User: What chemical problem does this site on the DUF4864 domain-containing protein from Alphaproteobacteria pose for a 66-residue helical minibinder?

Target: MDNAGAAILVRTTLSALNDANRTGNYTVFRDLAAPGFRDANSAARLAEQFADLRGRNLNLAPVAVIAPQFTLPPTIDQRGMLRMAGIFPTRPLQVTFQMLFSRNGDEWRLIGIAVDTPPAPANS

Starting binder: MSEREELRAKLRELRAEIAEDASSEDSEELSDAVEALAEMAKENPEDSLLLSMVDIFLEAFEAKRQ

Structure prediction before any mutation:
């Protein structure tokens, strides 16, 4: 997978999470994920997992237009798992991500995710 | 036992439980994910967000068992 395809996948995943955080409805986010993720994570559990981000009114919409900076190149391991990690250099908070995708037919579907919003550097 | 060794031990335990439930259509996918997470945690022991991803993954299965 090239960096453009990887960036699309990261952006669409975060966009779905943003919609879930804005609505409190995690069923679509869950159903877009890999079967293993979906079966391990009820929509209610995902709402608990992301409650802190939602309570901070985090807006992930800027990731649609700002290019990610991958901290590791997108890598497919020997099991066919796609690993991605990086930063969207947004302000006043950056968006950092760790994501793991499983190959499901012709699609990559989310099977692991963590997101954080550290402060952007004071002077850029 | 270090926090990283605890997470790896929990991942190994989860992999064994997934293998016992061989009838699940997603068991191979989950086993592959557990192994990938274990390798990522080993290769990046200082990456707190990655370790959070591992911990969150493990918590989903711990919650189901209770």

Reply: The binder must cover exposed hydrophobic strand residues, including the target's L100 and I111, while accommodating polar Q98 and charged neighbours such as D39, R45 and R79. Its second and third helices face this mixed surface. All structures here, and whether each mutation helps or hurts binding, are computed predictions without experimental confirmation.

User: Taking the starting binder as the reference, what do I56->M and F61->L do?

Reply: The predicted effect is neutral, so the reference stays. In the third helix, M56 keeps the contact with target Q49 and adds F50, but the smaller L61 nearly loses target A40. Gain and loss may cancel.

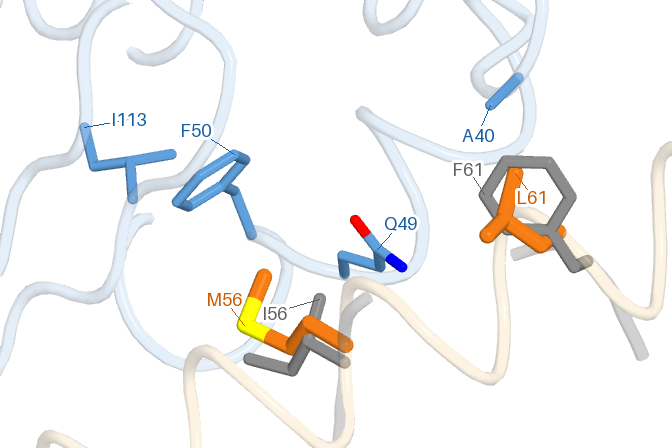
I56->M and F61->L near target A40, Q49 and F50, with old side chains gray, new ones orange and target residues blue. Each close-up shows one of several predicted models, with close polar atoms joined by dashes; the text follows the consensus of the predictions, so the two can differ.

User: What about N44->T with A60->G?

Reply: Predicted binding is essentially unchanged, and neither is kept. Loop residue T44 only grazes target Q98. G60 gives up alanine's packing against target A40 and R45, which appears dispensable here.

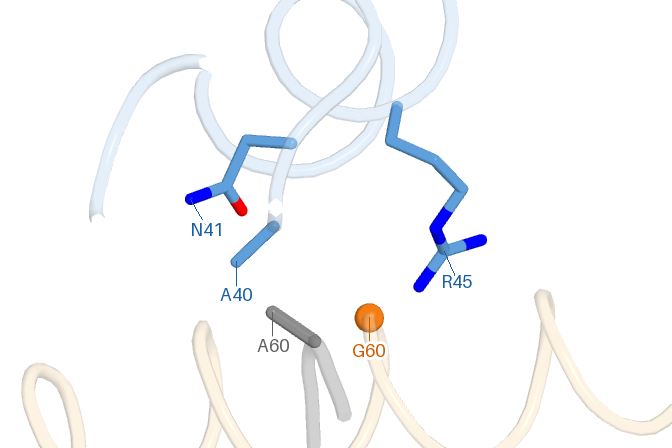
A60->G beside target A40, N41 and R45.

User: And M40->N with A60->Y?

Reply: The predicted effect is strongly negative, with no reliable complex. M40, in the second helix, lay against target R83, and asparagine is shorter and more polar. Tyrosine may crowd target A40 and R45. Either could be responsible.

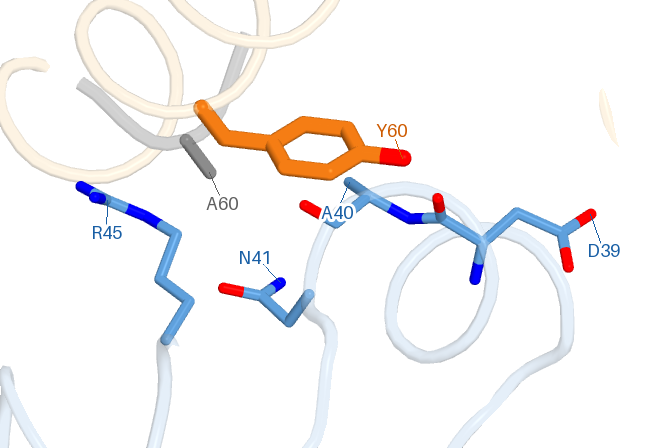
A60->Y overlaid on the reference pose, near target A40 and R45.

User: How does L49->A with A60->G fare?

Reply: This mutant has a negative predicted effect. L49, in the third helix, spans target T96, F97, Q98, A114 and V115, whereas alanine just brushes A114. Since G60 was tolerated earlier, the lost leucine packing is the likelier cause.

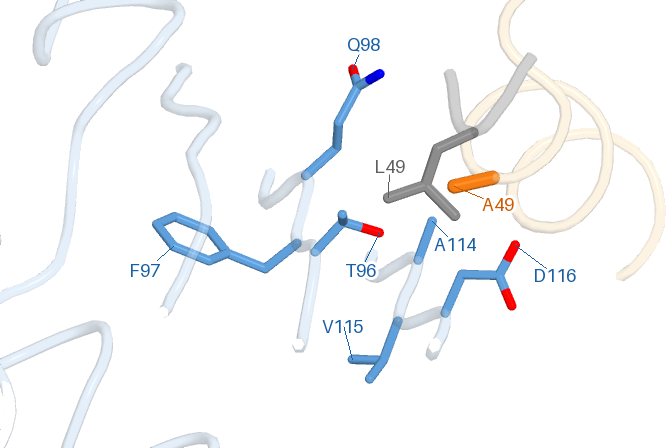
L49->A over target T96, Q98, A114 and V115.

User: What happens with N44->T, F57->H and E59->G?

Reply: The predicted effect is positive, and this mutant becomes the reference. In the third helix, F57 hardly reached target I111, but H57 packs against it and hydrogen-bonds to its backbone. Histidine offers a ring with polar nitrogens, which plausibly suits an exposed strand backbone. G59 surrenders a salt bridge and backbone hydrogen bond to target R45, while T44 skims Q98. No mutation is isolated, so the credit remains shared.

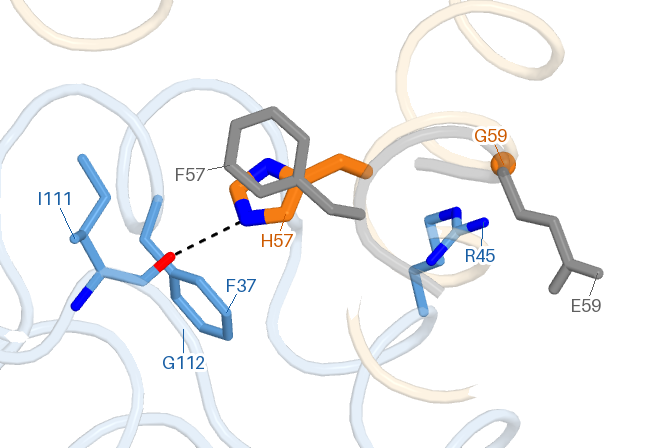
F57->H and E59->G near target F37, R45 and I111.

User: What do A33->F and L37->A do?

Reply: Here the predicted effect is positive, and both are carried into a new reference. In the second helix, A33 touched only target I111, while F33 covers L100, I111 and G112. Glycine has no side chain, leaving room for a ring. One turn along, A37 largely withdraws from target L100, and binder M40 now reaches it. The smaller residue may make space for the larger, though they are only tested together.

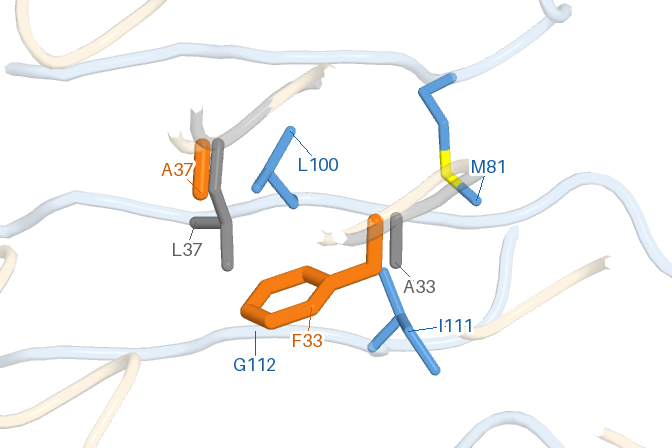
A33->F and L37->A over target L100, I111 and G112.

User: How about E39->P, E46->K and A60->L?

Reply: The predicted effect is sharply negative, and no dependable pose emerges. Binder E39 and E46 had only marginal contacts, with target R83 and Q98 respectively. Proline may disrupt the second helix, lysine reverses a loop charge, and leucine may be too large beside target A40.

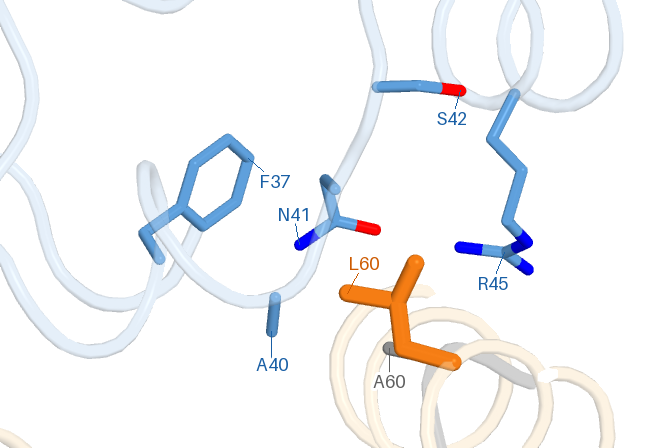
A60->L overlaid on the reference pose, near target F37, A40 and R45.

User: And D32->P with I56->L?

Reply: The pair has a large negative predicted effect. P32 loses aspartate's salt bridge to target R79 and its packing on M81, and binder D26 and L30 lose contacts too. L56 keeps isoleucine's partners and adds target N41 and L46. I suspect proline distorts the second helix, since it cannot donate a backbone hydrogen bond.

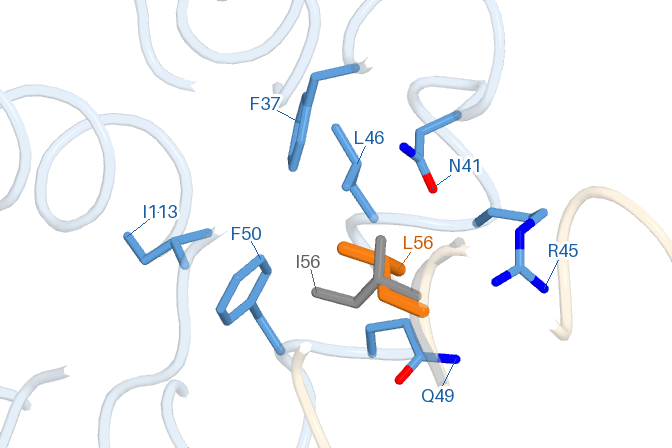
I56->L among target F37, N41, L46 and Q49.

User: What follows from F33->Y, E46->D and L49->S?

Reply: A strongly negative effect is predicted, without a trustworthy binding arrangement. Tyrosine brings a hydroxyl to the hydrophobic patch at target L100 and I111. Serine is probably too small and polar to replace L49 across target Q98, A114, V115 and D116. E46->D shortens a peripheral loop residue.

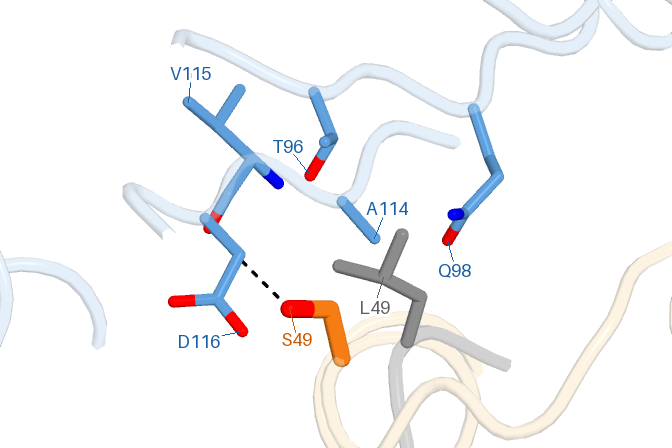
L49->S over target Q98, A114, V115 and D116.

User: What about M40->Y with A60->G?

Reply: The predicted effect is very negative, and the pose is uncertain. In the reference, M40 fits among target L72, R83, Q98 and L100, where a rigid ring may not. Tyrosine is the main suspect, since G60 was tolerated in the starting background.

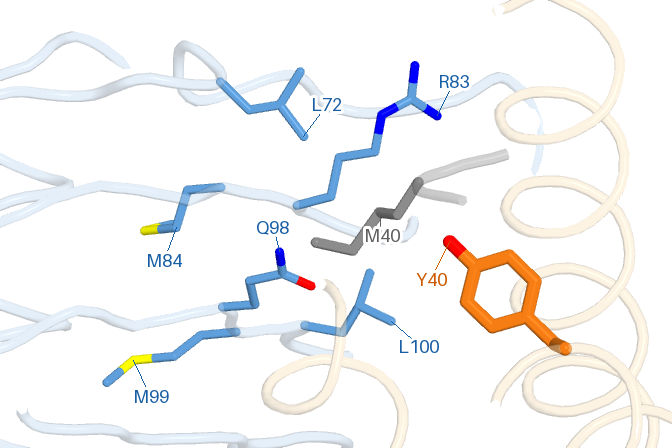
M40->Y overlaid on the reference pose, among target L72, R83, Q98 and L100.

User: How do D26->T, M53->W and I56->Y fare?

Reply: Their predicted effect is heavily negative, leaving no credible complex. Threonine removes a potentially repulsive charge near target D39. However, M53 lay against target Q98, G112 and I113, and I56 against F37 and Q49, so two bulky rings might push the third helix away.

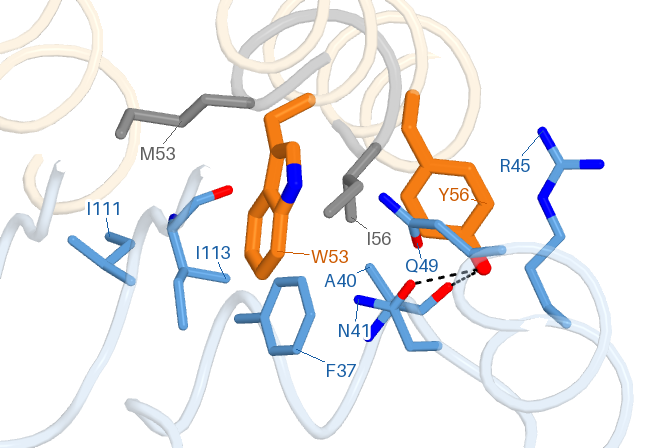
M53->W and I56->Y near target F37, Q49 and I113.

User: What happens with D26->G, T44->N and H57->F?

Reply: For this mutant the predicted effect is negative. F57 packs against target F37 and A40 but cannot make histidine's hydrogen bond to I111. N44 loses threonine's contact with target L72, and G26 retains little packing around P35, G36 and D39. That fits a useful role for H57, although all three losses could contribute.

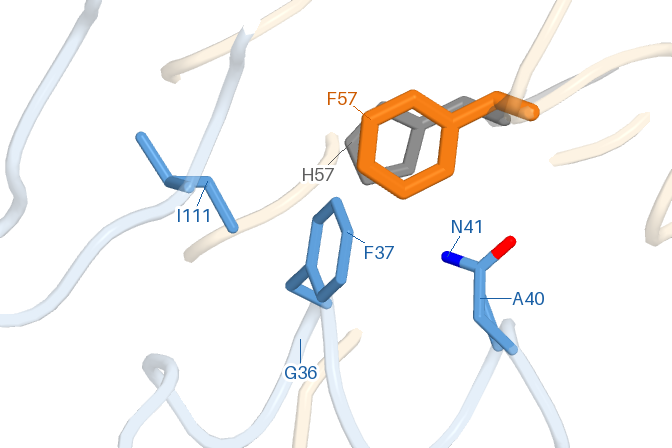
H57->F near target F37, A40 and I111.

User: And E29->Q, F33->V and L49->H?

Reply: The predicted effect is severely negative, with no convincing pose. E29 hydrogen-bonded to target S102, N104 and the G36 backbone, and neutral glutamine may do so less well. Valine offers less cover for target L100 and I111, and histidine puts a polar ring where leucine met A114 and V115. Their shares cannot be separated.

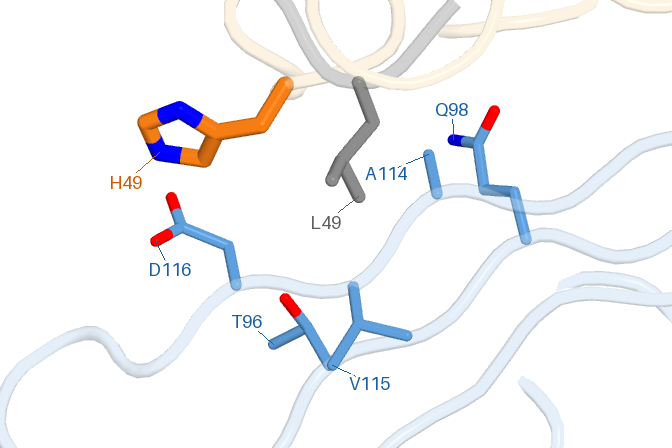
L49->H overlaid on the reference pose, near target Q98, A114 and V115.

User: What do F33->M and M53->E do?

Reply: A large negative effect is predicted, and the binder's placement is unresolved. Methionine stays hydrophobic but lacks the flat ring that covered target L100, I111 and G112. Glutamate probably pays a desolvation cost against target G112 and I113, where no positive charge compensates.

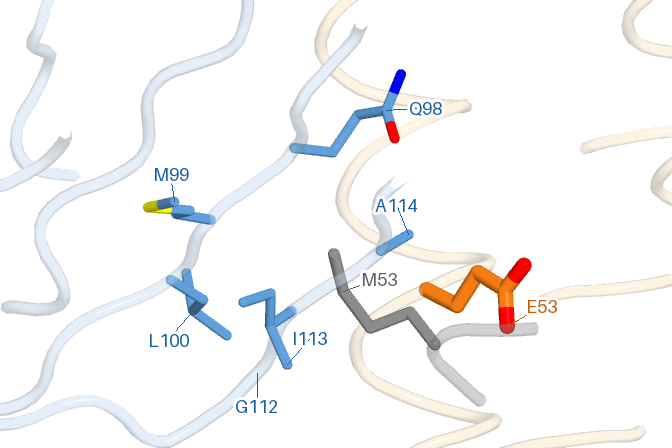
M53->E over target Q98, G112 and I113.

User: How about D32->A with M40->L?

Reply: The predicted effect is neutral, so the reference stands. A32 still packs on target R79 and M81 without the salt bridge. L40 keeps target Q98 and L100 but loses L72 and R83. New hydrogen bonds from binder S31 to target R79 and binder T44 to target Q98 may compensate. Tolerance of alanine also suggests that P32's problem went beyond lost charge.

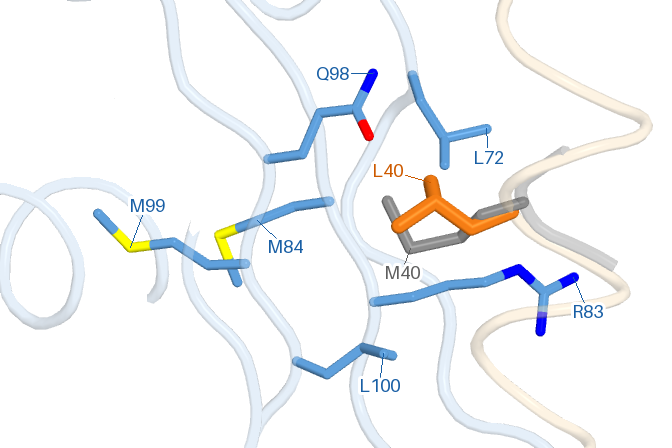
M40->L among target L72, R83, Q98 and L100.

User: And M40->D with L50->A?

Reply: The predicted effect is strongly negative, and no pose can be trusted. Aspartate puts a short, charged group near target L72 and L100, apparently unrescued by nearby R83. Alanine also trims binder L50, which rested on target Q98, so both may matter.

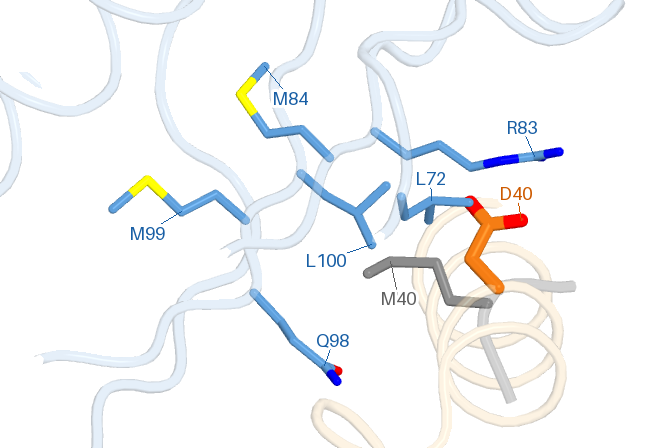
M40->D overlaid on the reference pose, among target L72, R83, Q98 and L100.

User: Which design is best overall, and what does this target want?

Reply: The best carries A33->F, L37->A, N44->T, F57->H and E59->G. Its predicted binding is far better than the starting binder's, and its interface is modelled with confidence.

Final binder: MSEREELRAKLRELRAEIAEDASSEDSEELSDFVEAAAEMAKETPEDSLLLSMVDIHLGAFEAKRQ

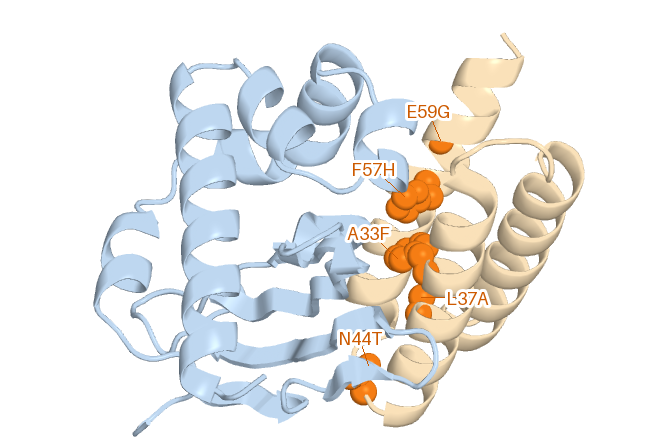
The whole final complex, with the target pale blue, the binder pale orange and side chains differing from the start as orange spheres.

The predictions favor a hydrophobic centre over the target's strands: phenylalanine at binder position 33 paired with alanine at 37, methionine or leucine at 40, leucine at 49 and methionine at 53. Around it, they favor H57 bonding to the target's I111 backbone and E29 bonding to its G36, S102 and N104, with an aliphatic residue at binder position 56 and a small one at 60. The salt bridges from binder positions 32 and 59 appear dispensable.

The predictions disfavor proline in the second helix, polar or charged replacements in the hydrophobic centre, shrinking L49, and extra bulk at binder positions 40, 53 and 60. Because every mutant combines mutations, each positional preference remains an inference.